# Substitutions in a minibinder against a bacterial polymerase nucleotidyl transferase domain-containing protein

The target was a bacterial polymerase nucleotidyl transferase domain-containing protein.

Target sequence: MHPAIAQHRAGITAICQRYRIQRLEVFGSAARADDFDPASSDADFLVEFAPGVQPGLDSLFGAKAALETLLGRGVDLVEPGAVRNPYVLASINRNREAVYAA

Starting binder: SRRRAREARALKRAFARLRPRMPDPRVRRAMGFFARIFDHAMRRYEGDGRKQDRLLAALRRVIPLVERDGRRLTAKELEARMSAIMKAELAR

Folding the sequences together gives this model.
Amino acid sequence: MHPAIAQHRAGITAICQRYRIQRLEVFGSAARADDFDPASSDADFLVEFAPGVQPGLDSLFGAKAALETLLGRGVDLVEPGAVRNPYVLASINRNREAVYAA
Amino acid sequence: SRRRAREARALKRAFARLRPRMPDPRVRRAMGFFARIFDHAMRRYEGDGRKQDRLLAALRRVIPLVERDGRRLTAKELEARMSAIMKAELAR
């Protein structure tokens, strides 16, 4: 995990608690760290909401916006069940790391 | 319903065809995120035809917005407008 993400663990934890996220994982270049550009790279996250939570638009757009403000960069949130392409899924699974787990 | 599913697929195809025509990669990512939010919302409101009709209405409004303004707006501006349309439709 690149330090540009890891240094914000406390803020990430607060956002996850606020939006009732039970697990947030960084994937891709932010997880690999070796090809992440701290000046320009977006941060990609797998997001899993707590059981019984039915996330609405406010939760998904709100969590994305809060993470963008905290990290000072673009953020993409992807629910694990939304990844259907097996090649994309395999690539994600090679380079994913939890930043928050309830 | 079969009608809502057919219309949702047609609107999603139109939106997906529009996405690669936007030169800014951050605009393309914002459109991708919006498309996933739309799919999430349609699944969440399965069995609620009124809410699904509002979502279809939202995407019908978002497509011309992107066609008109997607090349001149920043990704943040476009995302804010797309989400505002969806929120406004769901509030009706």

All structures and effects on binding described here were computed, and none was measured.

## 1. Phe33→Glu

Phe33→Glu, in the binder's second helix, was predicted to weaken binding greatly. The phenylalanine had rested against target Phe61, Lys64 and Leu77, whereas the glutamate variant could not be placed reliably on the target. A carboxylate probably paid heavily for shedding water in these largely nonpolar surroundings. The starting design remained the running best.

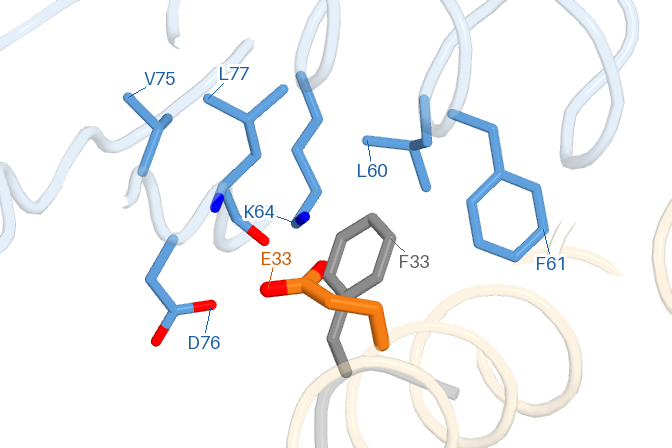
Phe33→Glu near target Phe61, Lys64 and Leu77, with the old side chain gray, the new one orange and target residues blue. These views use one predicted model apiece and draw its polar contacts as dashes; the text goes by what most predictions agree on, which may be fewer bonds.

## 2. Ser83→Lys

Ser83→Lys, in the binder's fourth helix, was computed to be highly favorable. Both side chains touched target Phe61, though lysine's longer hydrocarbon stem may have covered the ring better.

Elsewhere, binder Arg36 gained a hydrogen bond to the backbone of target Leu77, and binder His40 traded its bond to the target Pro55 backbone for packing against target Glu79. Binder Phe33 lost touch with target Leu77, and binder Lys87 lost its salt bridge to target Asp58. These mixed changes did not fully explain so large a gain. The variant became the running best.

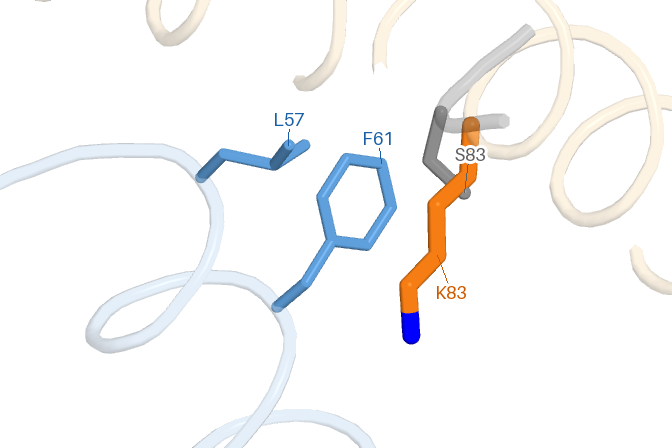
Ser83→Lys beside target Leu57 and Phe61.

## 3. Arg44→Gln

With Arg44→Gln in the second helix, the binder was predicted to bind worse than the running best. Arginine had only grazed target Gln54, and glutamine brushed Gln54, Pro55 and Gly56. Binder His40 and Lys87 recovered their earlier polar contacts, but binder Arg26 lost its links to target Ser40 and Asp42. The cost may have come from those distant losses or from removing a positive charge near an acidic target.

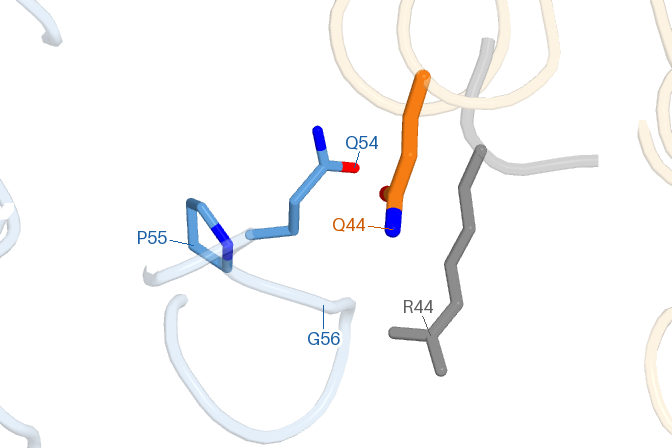
Arg44→Gln with target Gln54, Pro55 and Gly56.

## 4. Lys87→Leu

The fourth-helix substitution Lys87→Leu was inferior by the score and was set aside. Leucine lay against target Leu57 just as lysine had, so the extra hydrophobicity brought no new partner. Lysine's charge may have been useful near target Asp58, even though the running best showed no steady salt bridge there.

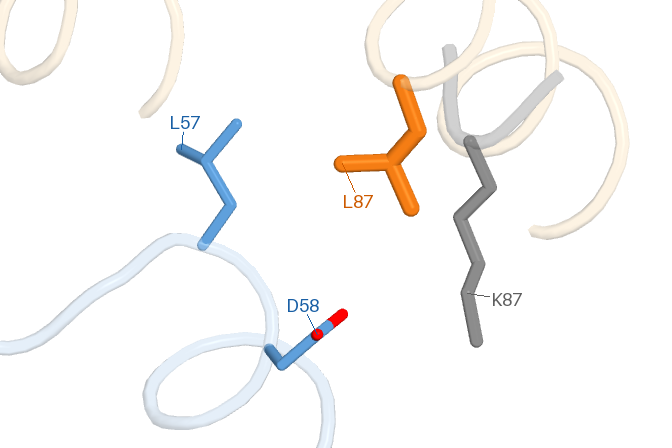
Lys87→Leu next to target Leu57 and Asp58.

## 5. Arg26→Trp

Arg26→Trp, early in the second helix, was computed to be strongly unfavorable. Arginine had engaged a target loop through a hydrogen bond to the Ser40 backbone and a salt bridge with Asp42. Tryptophan instead leaned on target Asp42 and Gly74. A bulky neutral ring was apparently a poor replacement for charge pairing at this polar site.

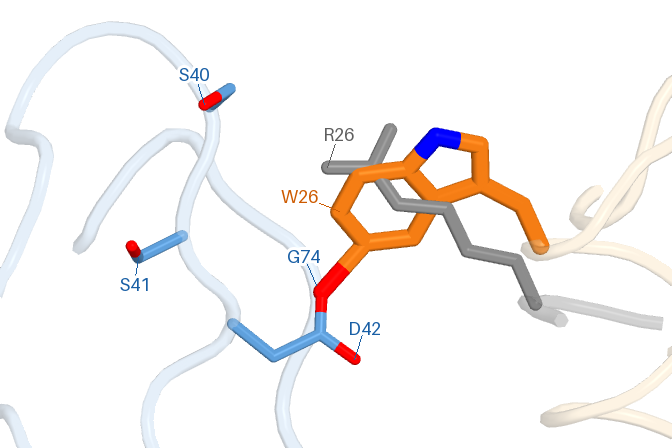
Arg26→Trp among target Ser40, Asp42 and Gly74.

## 6. Arg36→Glu

The charge reversal Arg36→Glu, midway along the second helix, was predicted to weaken binding severely. Arginine had paired with target Asp76 and donated a hydrogen bond to the backbone of Leu77 on the same strand. No dependable binding arrangement emerged with glutamate, which cannot donate that bond and would probably repel the aspartate.

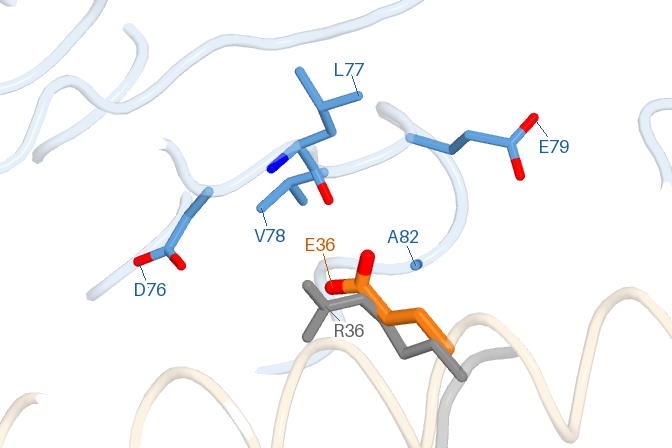
Arg36→Glu alongside target Asp76, Leu77 and Val78.

## 7. Arg26→Pro

The Arg26→Pro variant was predicted to bind worse. Proline made no lasting contact in place of arginine's bonds to target Ser40 and Asp42, and nearby binder Arg29 lost its salt bridge with target Asp44. The penalty was smaller than with tryptophan, perhaps because proline is compact and often tolerated near the start of a helix.

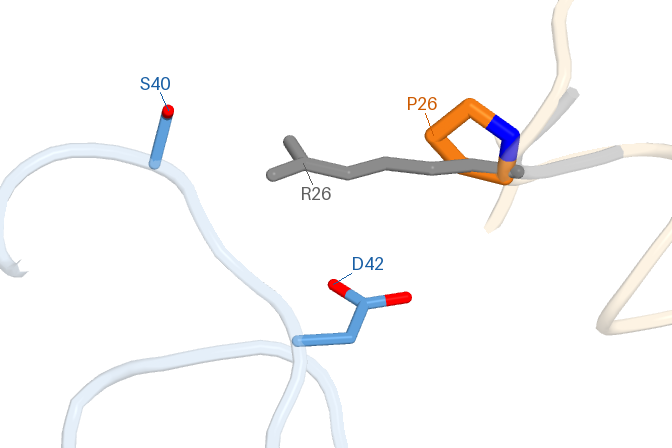
Arg26→Pro near target Ser40 and Asp42.

## 8. Arg29→His and Glu79→Trp

Together, Arg29→His in the second helix and Glu79→Trp in the fourth were far inferior by the score. Binder Arg29 had formed salt bridges with target Asp42 and Asp44. Binder Glu79 had touched target Phe61 and paired with target Lys64, while lying close to the like charge of target Glu68. The variant had no trustworthy placement, so any relief of that repulsion was apparently outweighed. Neither substitution could be blamed individually.

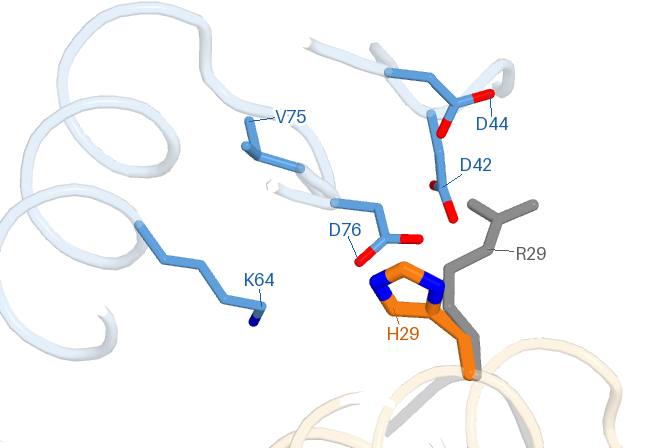
Arg29→His, with the variant laid onto the earlier design's pose, near target Asp42, Asp44 and Asp76.

## 9. Met86→Phe

In the fourth helix, Met86→Phe was computed to be unfavorable. Methionine had only skimmed target Leu57, and phenylalanine pressed against it more fully, so the contacts did not explain the result. Possibly the rigid ring fitted the available space less comfortably than a flexible chain.

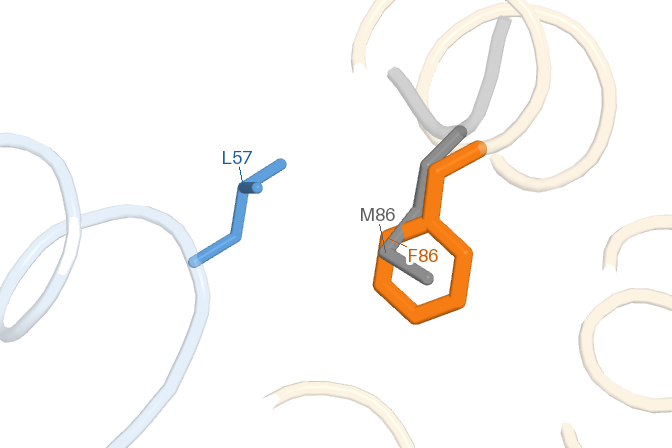
Met86→Phe beside target Leu57.

## 10. Arg44→Asp

Arg44→Asp was predicted to weaken binding. Arginine's light touch on target Gln54 gave way to equally light contact with Gln54 and Pro55, while binder Arg29 lost its salt bridge to target Asp44. Since glutamine had also fared worse here, arginine's length or positive charge seemed to matter more than its sparse contacts suggested.

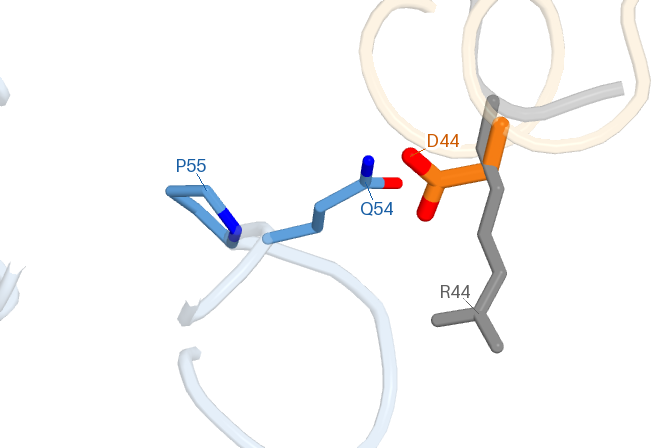
Arg44→Asp with target Gln54 and Pro55.

## 11. Arg29→Asn

Arg29→Asn was computed to be roughly neutral. In place of arginine's salt bridges to target Asp42 and Asp44, asparagine formed hydrogen bonds with target Asp42, Lys64, Asp76 and the Val75 backbone.

The binder also shifted. Its Phe33 regained target Leu77, and its Arg43 came against the similarly charged target Arg84. Binder Arg26 let go of target Ser40 and Asp42, and binder Arg36 lost its backbone hydrogen bond. Gains and losses apparently cancelled, and the running best kept Arg29.

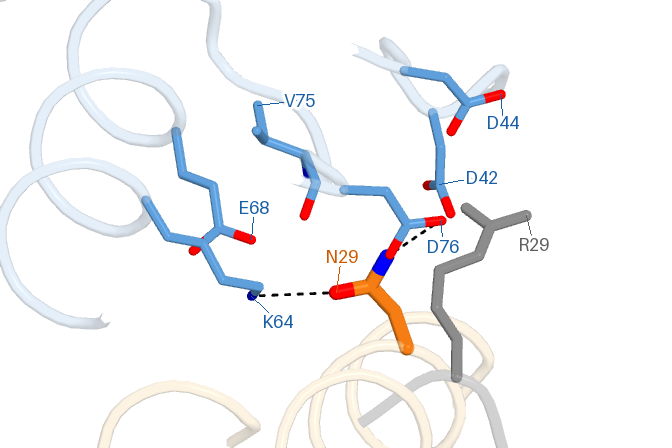
Arg29→Asn among target Asp42, Asp44, Lys64, Val75 and Asp76.

## 12. Arg26→Val and Met86→Trp

The variant combining Arg26→Val and Met86→Trp was predicted to bind much worse. Arginine had held target Ser40 and Asp42, and methionine had lightly touched target Leu57, but the new pair yielded no convincing complex. Removing this arginine and placing a ring at binder position 86 had each been unfavorable before, so both may have contributed.

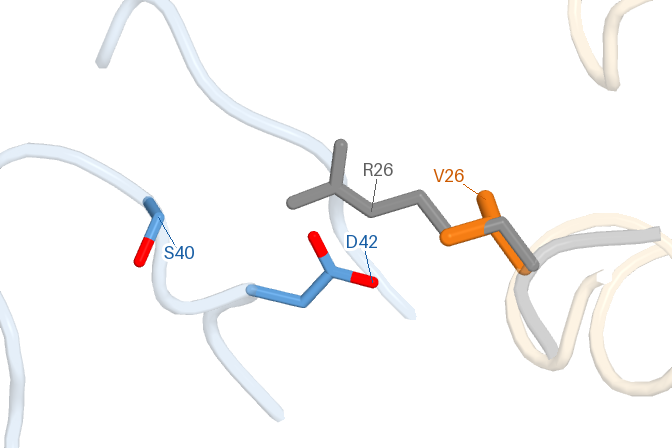
Arg26→Val, with the variant laid onto the earlier design's pose, near target Ser40 and Asp42.

## 13. Arg36→Lys

Arg36→Lys was inferior to the running best by the score. Lysine kept both the salt bridge to target Asp76 and the hydrogen bond to the target Leu77 backbone. However, binder Arg26 lost its pairing with target Asp42, and binder His40 no longer packed against target Glu79. Charge alone seemed insufficient, and arginine's broad guanidinium group may have held the helix in a better position.

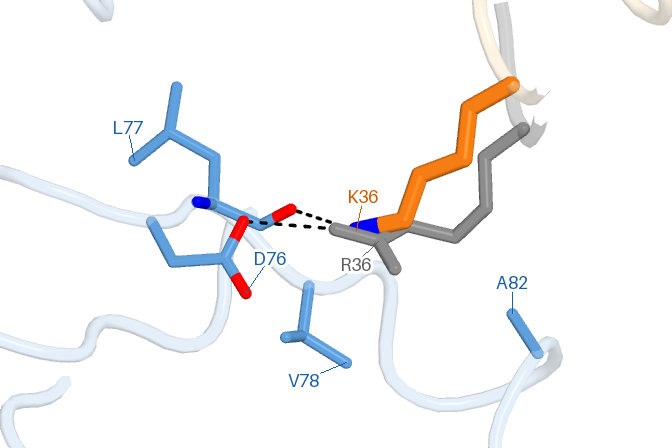
Arg36→Lys next to target Asp76 and Leu77.

## 14. Arg29→Gly

Arg29→Gly was computed to be unfavorable. The salt bridges to target Asp42 and Asp44 disappeared, and glycine made no stable contact of its own. New packing of binder Phe34 against target Phe61, and of binder Glu79 against target Lys64, evidently did not compensate. Glycine may also have loosened the helix.

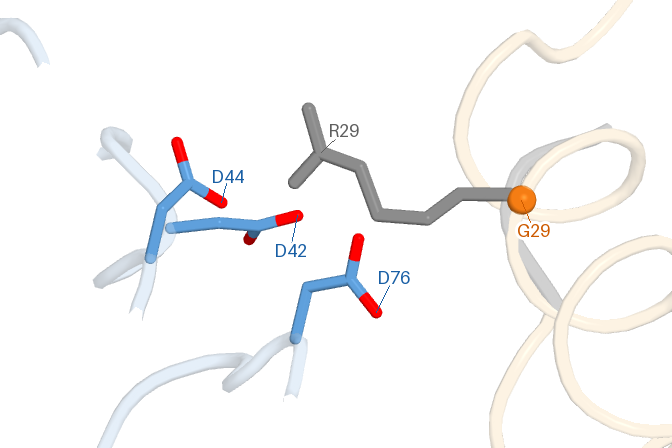
Arg29→Gly with target Asp42, Asp44 and Asp76.

## 15. Arg29→Tyr

Arg29→Tyr was predicted to weaken binding sharply. Arginine's pairing with target Asp42 and Asp44 was removed, and the binder's position became uncertain. Because glycine had cost less and asparagine about nothing, lost charge could hardly be the whole reason. More likely, the large ring did not fit among the target's aspartates.

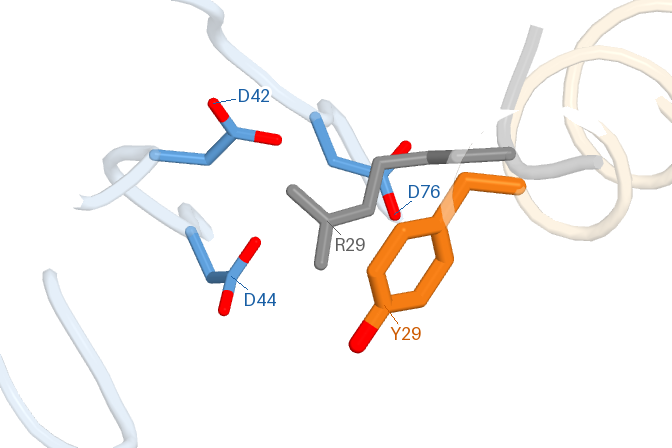
Arg29→Tyr near target Asp42, Asp44 and Asp76.

## 16. Ile37→Ser

With Ile37→Ser in the second helix, the design was predicted to bind far worse. Isoleucine had nestled against target Leu57, Leu60 and Phe61, of which serine reached only Phe61. Binder Lys87 also lost contact with target Leu57. A small polar group probably left this hydrophobic patch poorly covered, outweighing a new hydrogen bond from binder Arg44 to the target Gln54 backbone.

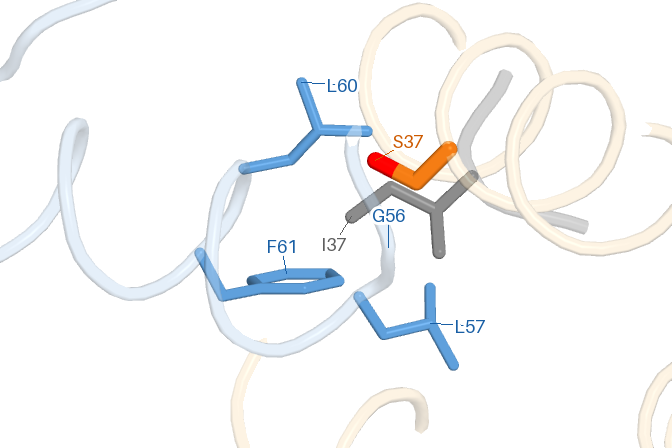
Ile37→Ser beside target Leu57, Leu60 and Phe61.

## 17. Ile37→Val

With Ile37→Val, the design was predicted to bind better. Valine preserved isoleucine's contacts with target Leu57, Leu60 and Phe61, and binder Glu79 gained packing against target Lys64. Taken with the serine result, this suggested that the site needed a nonpolar side chain but accommodated a slightly smaller one more easily. Val37 joined Lys83 in the running best.

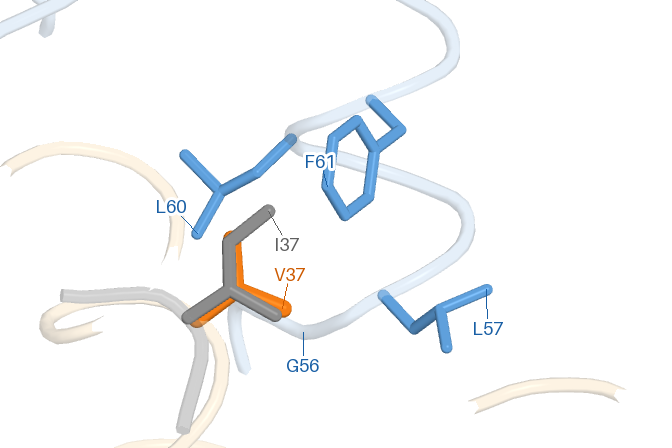
Ile37→Val beside target Leu57, Leu60 and Phe61.

## 18. Pro25→Arg and Ala41→Leu

Pro25→Arg and Ala41→Leu, toward opposite ends of the second helix, were together predicted to strengthen binding. Neither original residue had engaged the target consistently. Arg25 now formed a salt bridge with target Asp42, and Leu41 settled against target Gly56, whose lack of a side chain leaves room for close approach.

Binder His40 gained a hydrogen bond to the target backbone at Pro55, and binder Arg44 did so at Gln54 and Pro55. In exchange, binder Val37 lost its packing against target Leu57, as did His40 against target Glu79. Either substitution or both could have produced the gain, and both were carried forward.

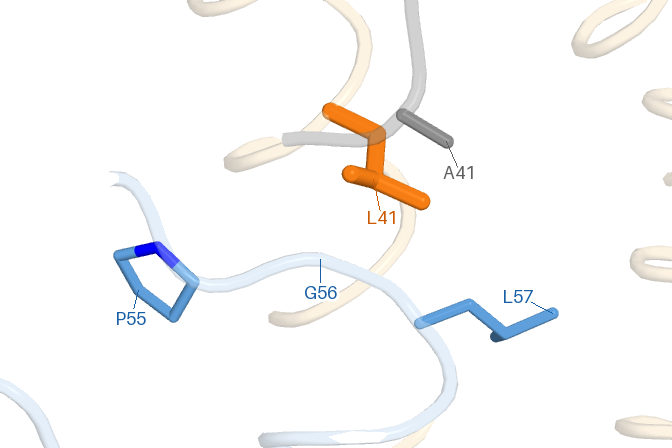
Ala41→Leu with target Pro55, Gly56 and Leu57.

## The best design and what the target wants

The best design overall combined Pro25→Arg, Ile37→Val, Ala41→Leu and Ser83→Lys. It was predicted to bind far better than the start, with a confidently modelled interface.

Final binder: SRRRAREARALKRAFARLRPRMPDRRVRRAMGFFARVFDHLMRRYEGDGRKQDRLLAALRRVIPLVERDGRRLTAKELEARMKAIMKAELAR

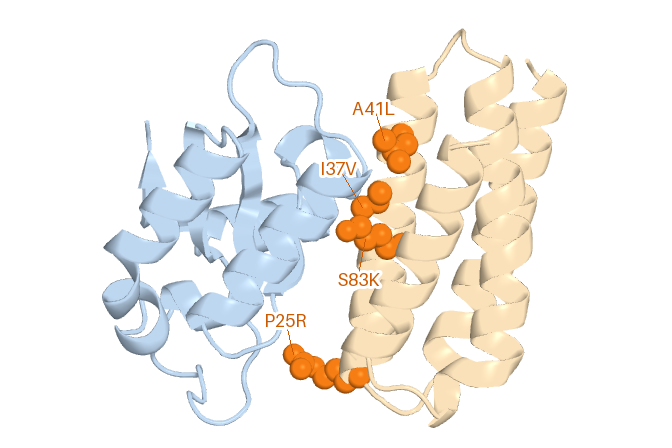
The final complex, with the target pale blue, the binder pale orange and side chains that differ from the start as orange spheres.

The predictions favored nonpolar cover for the target's helical patch around Leu57, Leu60 and Phe61. On the binder, that meant an aromatic Phe33 and a compact Val37, with Leu41 (tested only alongside Arg25) at the edge. From the fourth helix, they favored the long, flexible Lys83, Met86 and Lys87. In the final complex, both lysines laid their stems against the patch and paired with target Asp58.

Around this core, the predictions favored positive charges and hydrogen bond donors. Binder Arg25 and Arg29 met target Asp42, with Arg29 also reaching target Asp44, although asparagine served about equally at position 29. Binder Arg36 suited target Asp76 better than lysine did, while binder His40 and Arg44 held the backbone of the target's Gln54–Pro55 loop. Arginine was also preferred at binder position 26, though it was not among the final contacts.

The predictions argued most strongly against acidic residues at binder positions 33 and 36, a small polar residue at 37, and bulky rings at 26 or 29. Smaller penalties came with proline at 26, glycine at 29, glutamine or aspartate at 44, phenylalanine at 86 and leucine at 87.